# Minibinder replacements against the rat USP7 MATH domain, trial by trial

The target is the MATH domain of ubiquitin carboxyl-terminal hydrolase 7 (USP7) from *Rattus norvegicus*.

Target sequence: EATFQFTVERFSRLSESVLSPPCFVRNLPWKIMVMPRFYPDRPHQKSVGFFLQCNAESDSTSWSCHAQAVLKIINYRDDDKSFSRRISHLFFHKENDWGFSNFMAWSEVTDPEKGFIDDDKVTFEVFV

Starting binder sequence: NALARYIIERLRVLLREGLENVAARQERKRLEREAYANFKTFSPAEQRAVDELFAELPHPRGR

In silico complex, binder last:
């Protein structure tokens, strides 16, 4: 098991998905994937997409890893206000990522009074 | 609204039972299509419940 973090800079300007560097756990590379997402039929209501990816760059079809993980957006003012969601998934080549397209409202994460964003940076954490 | 109540109850069951089962994933997709095709007919409370329940269900990014 391990904990790793990825800080997305210039967060308010994020328009496409970003991937963290890999963190190796049980000899498999794990990455944090973050992207803006929108609600159906409400194109001005943004949310934060937050996914955990495993071993996506490998051509191998013979690996698998059942993992439970906690995906968290860090509140730098008060960790008790960090927001987390749990997953449990069997990762393999056909299903190499798992997460949430509406992990948190974009407006909540980018609100300077809420404690998630500082200097336009937001920190994501996975405990896997 | 009877449709909203049905969808909300089915989503609560899926949240309890999980989405590793293929049939559960197919039901989640069907419920999503039906919910958002009819979303404007739901009350504001029903709309919030539907959004929150879908947000709590993990899925692959390609959905």
């Amino acid at each position: 098991e391990a904990t790793f973090q990825f800080t997305v800079e210039r967060f308010s300007r994020l328009s496409e998905s970003v991937l963290s560097p890999p963190c190796f756990v049980r000899n498999l590379p794990w990455k944090i994937m973050v992207m803006p997402r929108f609600y159906p039929d409400r194109p001005h209501q943004k949310s934060v997409g937050f996914f955990l990816q495993c071993n996506a760059e490998s051509d191998s079809t013979s690996w698998s890893c059942h993992a439970q993980a906690v995906l968290k957006i860090i509140n730098y003012r008060d960790d008790d206000k960090s927001f987390s969601r749990r997953i449990s998934h069997l990762f393999f080549h056909k299903e190499n990522d798992w997460g949430f397209s509406n992990f948190m409202a974009w407006s909540e994460v980018t609100d300077p009074e809420k404690g998630f964003i500082d200097d336009d940076k937001v920190t994501f954490e996975v405990f896997v | 609204n009877a449709l909203a109540r049905y969808i909300i109850e089915r989503l609560r069951v899926l949240l309890r039972e999980g989405l590793e089962n293929v049939a559960a994933r197919q039901e989640r997709k069907r419920l999503e299509r039906e919910a958002y095709a009819n979303f404007k007919t739901f009350s504001p409370a029903e709309q919030r419940a539907v959004d929150e329940l879908f947000a709590e269900l993990p899925h692959p990014r390609g959905r």

Every structure and every outcome below is computed, not measured: the effects on binding are predictions, made by scoring interfaces that a model built.

## Trial 1: K40R + R61S

This trial pairs a replacement on the binder's helix 2, Lys40 to Arg, with one in its C-terminal loop, Arg61 to Ser. The pair ranks better than the starting design and becomes the current lead.

Residue 40 has no steady contact with the target before or after. Arg61 starts out busy: it packs against target Met33, Met35, Phe51 and Asp97, and forms a salt bridge with Asp97. Ser61 keeps only the packing on Phe51 and swaps the salt bridge for a hydrogen bond to Asp97. The binder's backbone at 61 still hydrogen-bonds to target Arg37 and Asp97. On paper that is a loss of contacts, so they don't explain the gain, and the pair can't be split from this trial alone.

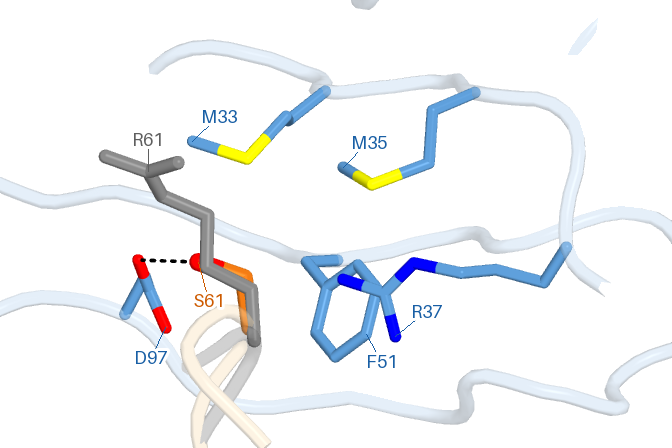
R61S in close-up, with the old side chain in gray, the new one in orange and target residues Met33, Met35, Arg37, Phe51 and Asp97 in blue. Dashes in these pictures mark polar contacts in a single prediction; the text counts only contacts that most of the models share.

## Trial 2: H59F

Here the binder's His59, in the C-terminal loop, becomes Phe. The design ranks far worse, and the current lead stays as it was.

His59 does several jobs in the lead. Its side chain packs on target Phe51 and Ser101 and hydrogen-bonds to Ser101, both to the side chain and to the backbone, while its own backbone bonds to the backbone of Gly99. With Phe59, only that last bond remains. Binder Leu19 and Tyr36 pick up packing on Trp98 and Tyr39, but Asp51 lets go of Tyr39 and Pro58 lets go of Ile87. A likely reason is that Phe has no polar group with which to replace the bonds to Ser101.

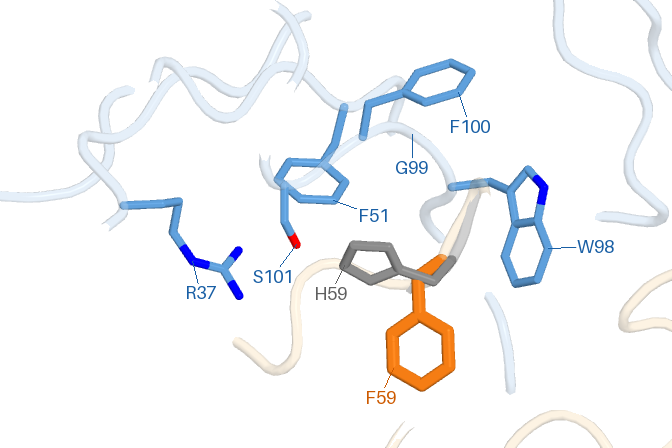
H59F in close-up, with target residues Arg37, Phe51, Trp98, Gly99, Phe100 and Ser101.

## Trial 3: H59Y

The same binder position now takes Tyr, an aromatic ring that carries a hydroxyl. Predicted affinity is again far lower, and the lead doesn't change.

Tyr59 also keeps just the backbone bond to Gly99. The packing on Phe51 and Ser101 is gone, and so are the side chain's hydrogen bonds to Ser101. Elsewhere, Leu19 gains packing on Trp98, while Tyr36, Asp51 and Pro58 lose theirs on Pro40, Tyr39 and Ile87. So a polar group on the ring isn't enough by itself. Tyr is larger than His, and it probably can't fit the same space and make the same bonds.

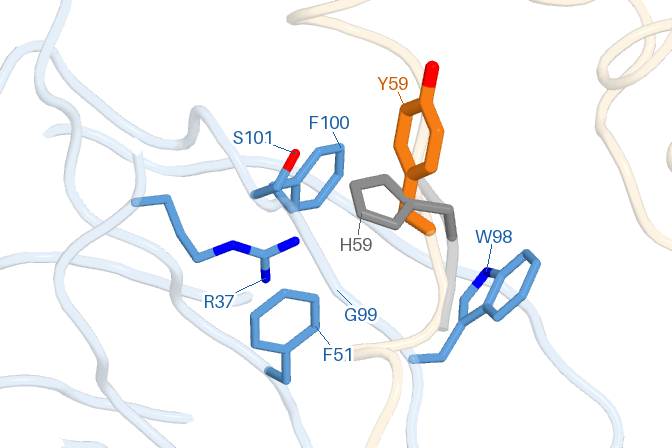
H59Y in close-up, with target residues Arg37, Phe51, Trp98, Gly99, Phe100 and Ser101.

## Trial 4: R40K + R48K

Two arginines become lysines: Arg40 on helix 2, which undoes half of trial 1, and Arg48 on helix 3. The result ranks about level with the current lead, which is kept.

Neither position has a steady contact with the target in either version, and both replacements preserve the positive charge. Little changes at the interface, so little change in rank is what you'd expect. This also bears on trial 1. If going back to Lys40 costs nothing noticeable, the earlier gain probably owes more to R61S than to K40R, though R48K could be masking a small effect.

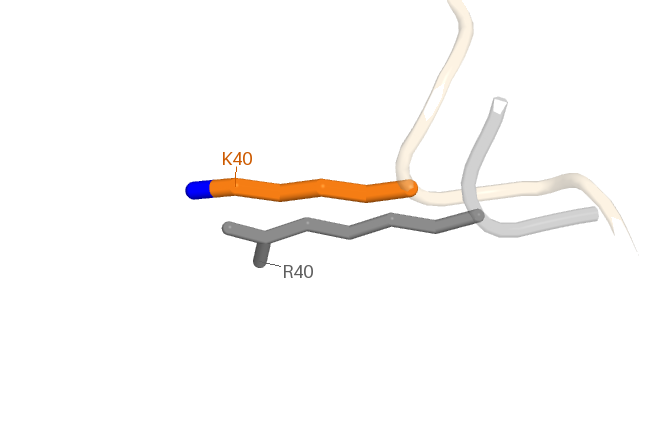
R40K in close-up, where no target residue is close enough to be drawn.

## Trial 5: E20Y

Glu20 sits in the loop before the binder's helix 2, and this trial makes it Tyr. The modelled interface deteriorates badly, and the lead stands.

In the lead, Glu20 only grazes target His66 and Ser88. Tyr20 does gain a contact, packing on Ser88. The cost appears further away: binder Tyr36 loses Pro40, Asp51 loses Tyr39 and Pro58 loses Ile87. One reading is that the bulkier side chain shifts how the binder sits, trading several established contacts for one new one. A new contact at the edge isn't automatically a better interface.

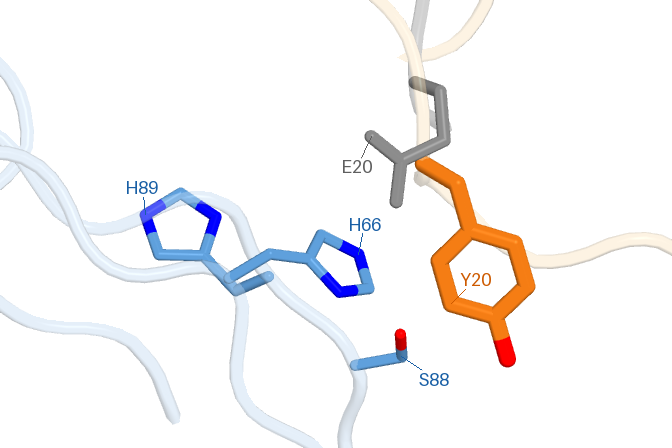
E20Y in close-up, with target residues His66, Ser88 and His89.

## Trial 6: P58M + H59T

Two neighbours in the C-terminal loop change together, Pro58 to Met and His59 to Thr. The pair ranks far worse, so neither is carried forward.

Before the change, Pro58 packs on target Ile87, Trp98 and Phe100, next to the His59 contacts with Phe51, Gly99 and Ser101. Afterwards the model can't place the binder with any confidence, so there are no new contacts worth reading. Thr is much smaller than His and lacks its ring, which may leave part of that site empty. With both residues altered at once, though, the damage can't be assigned to either.

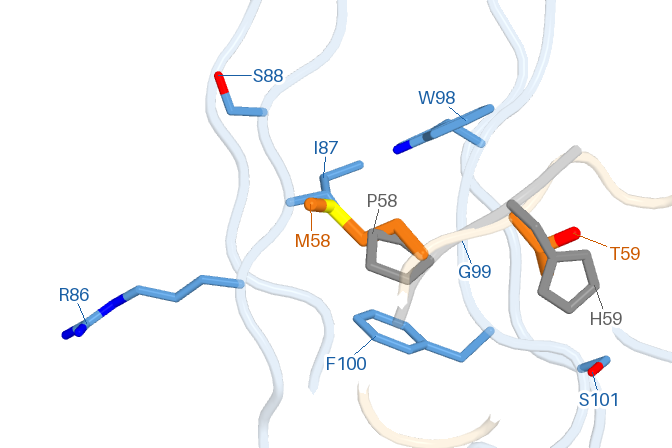
P58M and H59T in close-up, with target residues Arg86, Ile87, Ser88, Trp98, Gly99, Phe100 and Ser101.

## Trial 7: R25Y

Arg25, on the binder's helix 2, becomes Tyr. This is predicted to be very harmful, and the current lead remains.

Arg25 forms a salt bridge with target Glu95. Tyr25 packs on Trp98 instead, an aromatic contact that looks attractive in isolation. But Tyr has no positive charge to pair with Glu95, and losing that pairing is the likeliest local reason for the drop. The wider helix contacts suffer too: Tyr36 comes off Pro40, Phe39 off Arg42 and Asp51 off Tyr39.

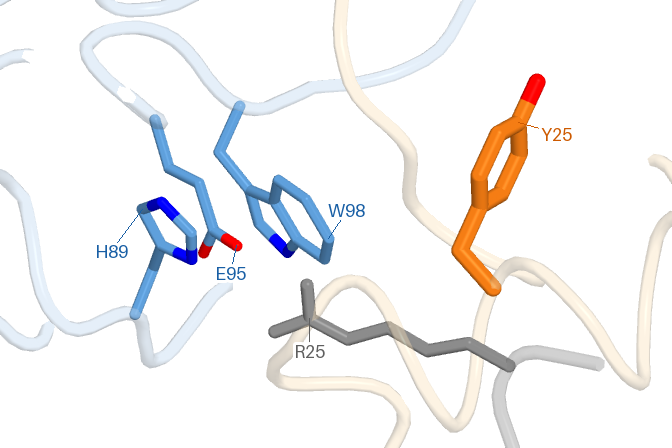
R25Y in close-up, with target residues His89, Glu95 and Trp98.

## Trial 8: P58Q + P60M

Two loop prolines are replaced, Pro58 by Gln and Pro60 by Met. Predicted affinity is far lower, and both prolines stay in the lead.

Pro58 touches Ile87, Trp98 and Phe100 on the target, and Pro60 adds packing on Trp98. The new version has no trustworthy placement, so its contacts can't be compared. Both replacements swap a stiff ring for a flexible chain, which may make the loop harder to hold in place. Which of the two matters more is not something this trial can say.

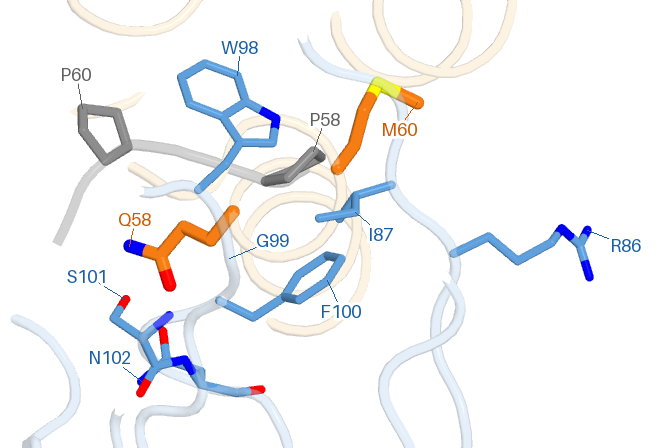
P58Q and P60M in close-up, with the variant laid onto the earlier design's pose and target residues Arg86, Ile87, Trp98, Gly99, Phe100, Ser101 and Asn102.

## Trial 9: L57A + P58A

Leu57 and Pro58, side by side in the same loop, are both cut back to Ala. The design ranks far worse, and the lead is unchanged.

Leu57 makes only a marginal contact with target Phe100, whereas Pro58 packs on Ile87, Trp98 and Phe100. Once both are trimmed, the predicted pose is no longer reliable. Ala is nonpolar but small, so it probably can't cover the surface that Pro58 covers. The size of Pro58's contact makes it the natural suspect, but the pairing leaves that unproven.

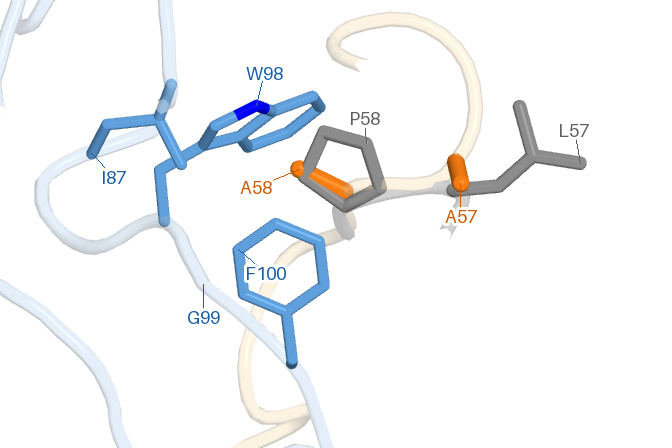
L57A and P58A in close-up, with target residues Ile87, Trp98, Gly99 and Phe100.

## Trial 10: F39Y + S61D

This trial joins Phe39 to Tyr on helix 2 with Ser61 to Asp in the C-terminal loop. The combination is predicted to be strongly harmful and is dropped.

Phe39 packs on target Arg42. Ser61 packs on Phe51 and hydrogen-bonds to Asp97, and its backbone bonds to Arg37 and Asp97. No confident placement survives the double change. Asp61 would put a negative charge beside the target's own negative Asp97, a plausible source of repulsion. F39Y may contribute as well, and nothing here separates them.

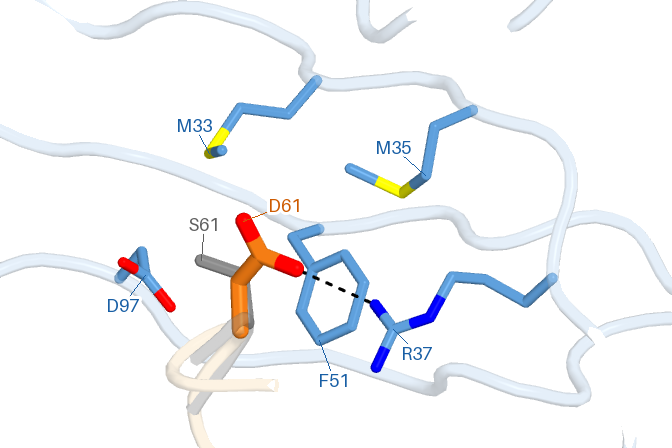
S61D in close-up, with target residues Met33, Met35, Arg37, Phe51 and Asp97.

## Trial 11: P58K + R63K

Pro58 becomes Lys, and Arg63, the last residue of the binder, becomes Lys too. This ranks far worse, and the lead keeps both original residues.

Pro58 brings its packing on Ile87, Trp98 and Phe100. Arg63 contributes a hydrogen bond from its backbone to target Arg37, a bond that doesn't depend directly on the side chain. The model again finds no pose it trusts. A long, charged Lys is a poor match for the largely nonpolar surface under Pro58, which may be the reason, although R63K isn't tested separately.

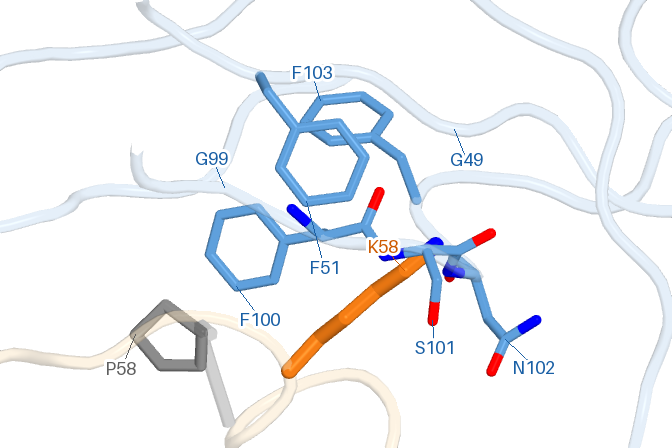
P58K in close-up, with the variant laid onto the earlier design's pose and target residues Gly49, Phe51, Gly99, Phe100, Ser101, Asn102 and Phe103.

## Trial 12: P58M

Pro58 to Met now comes alone. It ranks far worse, and the current lead stays put.

This is the cleanest test of the position, because nothing else changes. The packing on Ile87, Trp98 and Phe100 gives way to a model with no dependable pose. Met is nonpolar and not small, so grease and bulk by themselves don't seem to be enough. The rigid ring of proline is probably part of what this loop needs. The result also shows that P58M could have sunk trial 6 without any help from H59T.

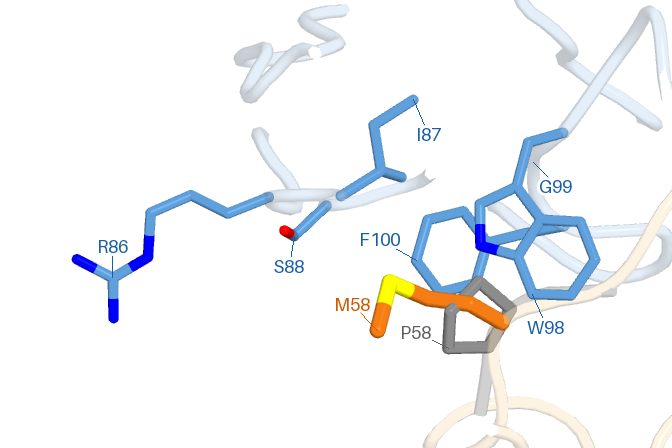
P58M in close-up, with target residues Arg86, Ile87, Ser88, Trp98, Gly99 and Phe100.

## Trial 13: F39Y + E56D

Phe39 to Tyr returns, this time with Glu56 to Asp on helix 3. The modelled interface collapses again, and neither replacement is kept.

Phe39 packs on target Arg42, while Glu56 has only a faint contact with Arg85 and Phe100. The new pose can't be trusted. F39Y has now appeared in two failing pairs, which casts some suspicion on it: the added hydroxyl makes the ring more polar and slightly larger. It is still never tried alone, so this stays a suspicion.

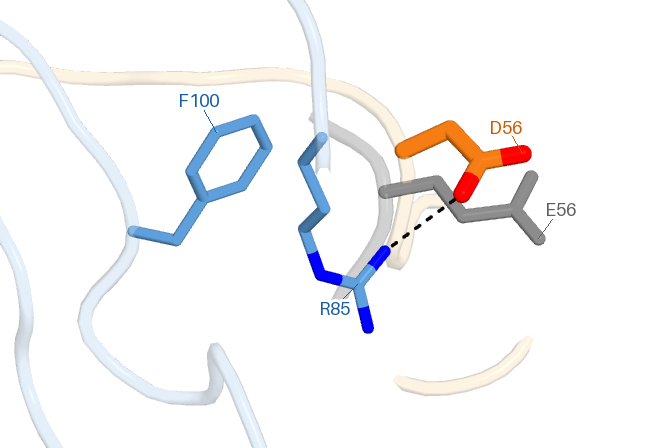
E56D in close-up, with target residues Arg85 and Phe100.

## Trial 14: R25K

Arg25 on helix 2 becomes Lys, which keeps the positive charge. Even so, the design ranks far worse, and Arg25 stays.

Lys25 gives up the salt bridge with target Glu95 and hydrogen-bonds to the backbone of Ser88 instead. Binder Lys29 takes over the pairing with Glu95, Arg48 packs on Arg42, and Ala55 packs on Tyr39. Against that, Tyr36 loses Pro40, Phe39 loses Arg42, and Asp51 loses its salt bridge with Arg42. Charge alone evidently doesn't hold the arrangement. Lys is shorter than Arg and has a smaller charged group, which may be why it doesn't stand in for it.

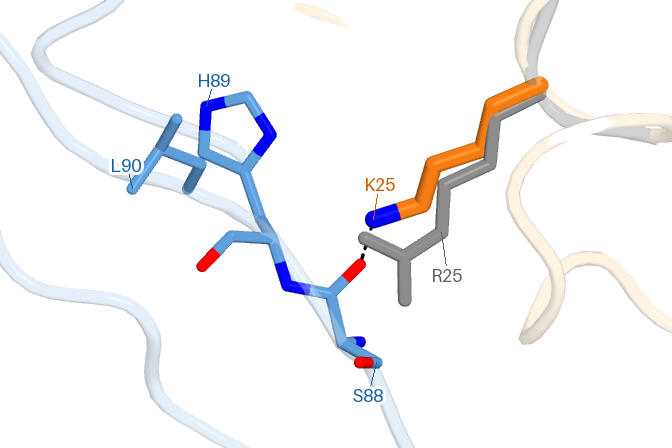
R25K in close-up, with the old binder laid onto the new pose and target residues Ser88, His89 and Leu90.

## Trial 15: E32Y

Glu32, on helix 2, becomes Tyr. The design ranks better and takes over as the current lead.

Glu32 only brushes target Pro40, whereas Tyr32 packs on it. An aromatic ring suits a proline better than a charged carboxylate does, and that is the probable reason for the gain. The rest is mixed: Arg63 gains a hydrogen bond to Ser101 but now sits near Arg37, a like charge, and Pro58 loses its packing on Ile87. The predicted improvement comes in spite of those costs.

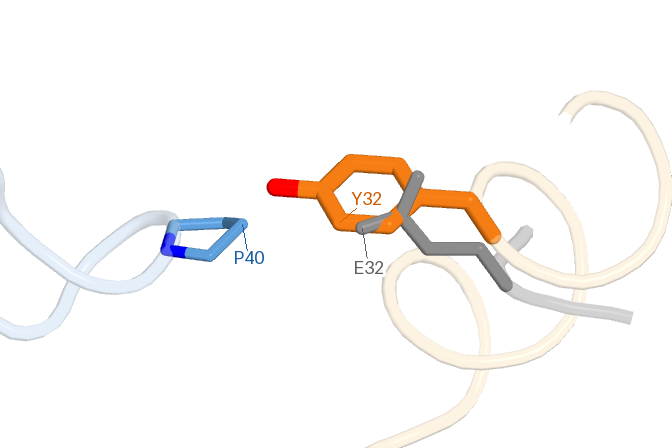
E32Y in close-up, with target residue Pro40.

## Trial 16: E56Q + L57M

Glu56 at the end of helix 3 becomes Gln, and its neighbour Leu57 becomes Met. Together they are predicted to be close to neutral, and the lead is retained.

Both residues have marginal contacts before and after: position 56 with Arg85 and Phe100, position 57 with Gly99 and Phe100. Pro58 regains Ile87, and Arg63 no longer crowds Arg37, yet the ranking hardly moves. Gln is about the size of Glu without its charge, so that charge probably matters little here.

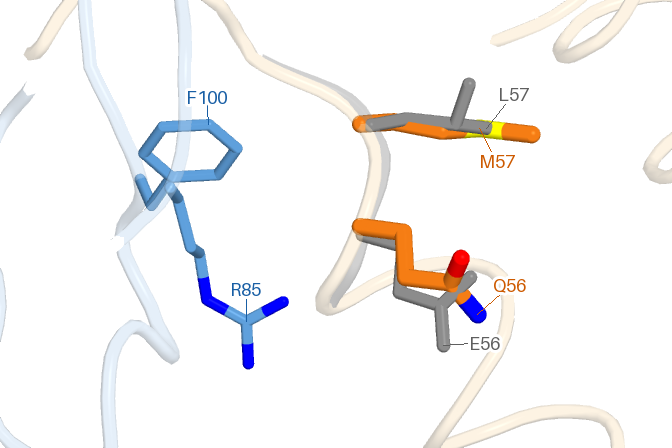
E56Q and L57M in close-up, with target residues Arg85 and Phe100.

## Trial 17: F54L + P60S

Phe54 on helix 3 becomes Leu, and Pro60 in the C-terminal loop becomes Ser. This pair ranks better and becomes the new lead.

Residue 54 has no steady contact with the target in either form. Ser60 still packs on Trp98, as Pro60 does. Arg63 loses both its hydrogen bond to Ser101 and its awkward closeness to Arg37. These contacts don't account clearly for the gain, and it can't be divided between the two replacements.

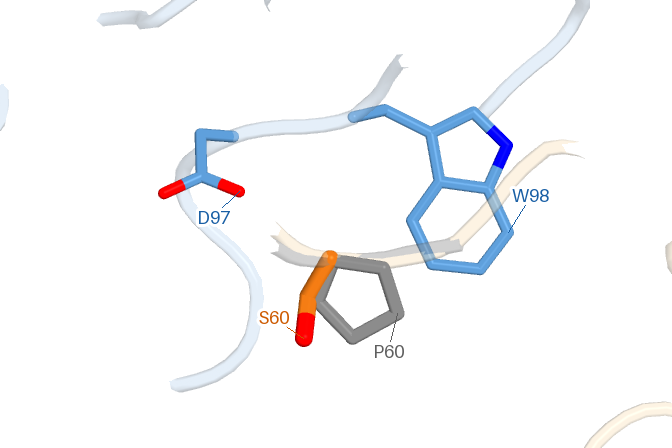
P60S in close-up, with target residues Asp97 and Trp98.

## The best design

The lead after trial 17 is the best design overall, and it ranks far better than the starting one. It carries E32Y, K40R, F54L, P60S and R61S.

Final binder sequence: NALARYIIERLRVLLREGLENVAARQERKRLYREAYANFRTFSPAEQRAVDELLAELPHSSGR

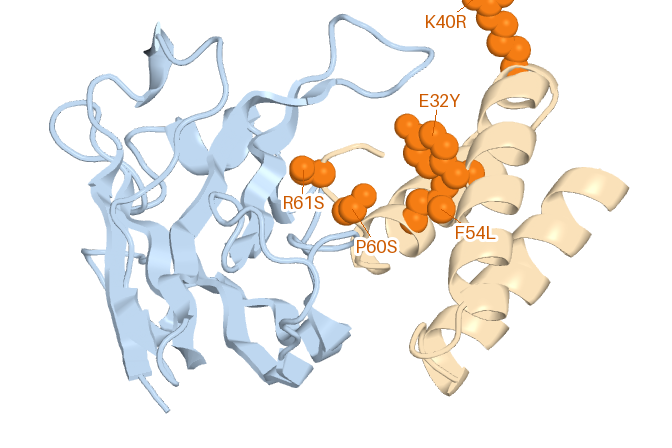
The whole final complex, with the target in pale blue, the binder in pale orange and the side chains that differ from the start shown as orange spheres.

## What this target wants from a binder

The predictions favor protecting the C-terminal loop first. Position 58 should stay proline, against Ile87, Trp98 and Phe100: Met fails alone, and Gln, Ala and Lys fail in pairs. Position 59 should stay histidine, which both packs and hydrogen-bonds around Phe51 and Ser101. Phe and Tyr each fail there alone, and Thr fails alongside P58M.

On helix 2, position 25 wants arginine, paired with Glu95. Neither an aromatic ring nor another positive charge replaces it. Position 32 favors an aromatic residue against Pro40. Phe39, against Arg42, is best left alone, since Tyr appears only in failing pairs.

Position 61 seems to accept a small polar serine, while aspartate beside Asp97 looks risky; both readings come from paired replacements. Serine is also tolerated at 60, within a pair that ranks better. Positions 40, 48, 56 and 57 look forgiving of similar side chains, but E56D sits in a failing pair, and so does L57A.

The broader lesson is to avoid judging a replacement by its own new contact. Tyr20 and Tyr25 each gain one, and both designs rank far worse as contacts elsewhere disappear.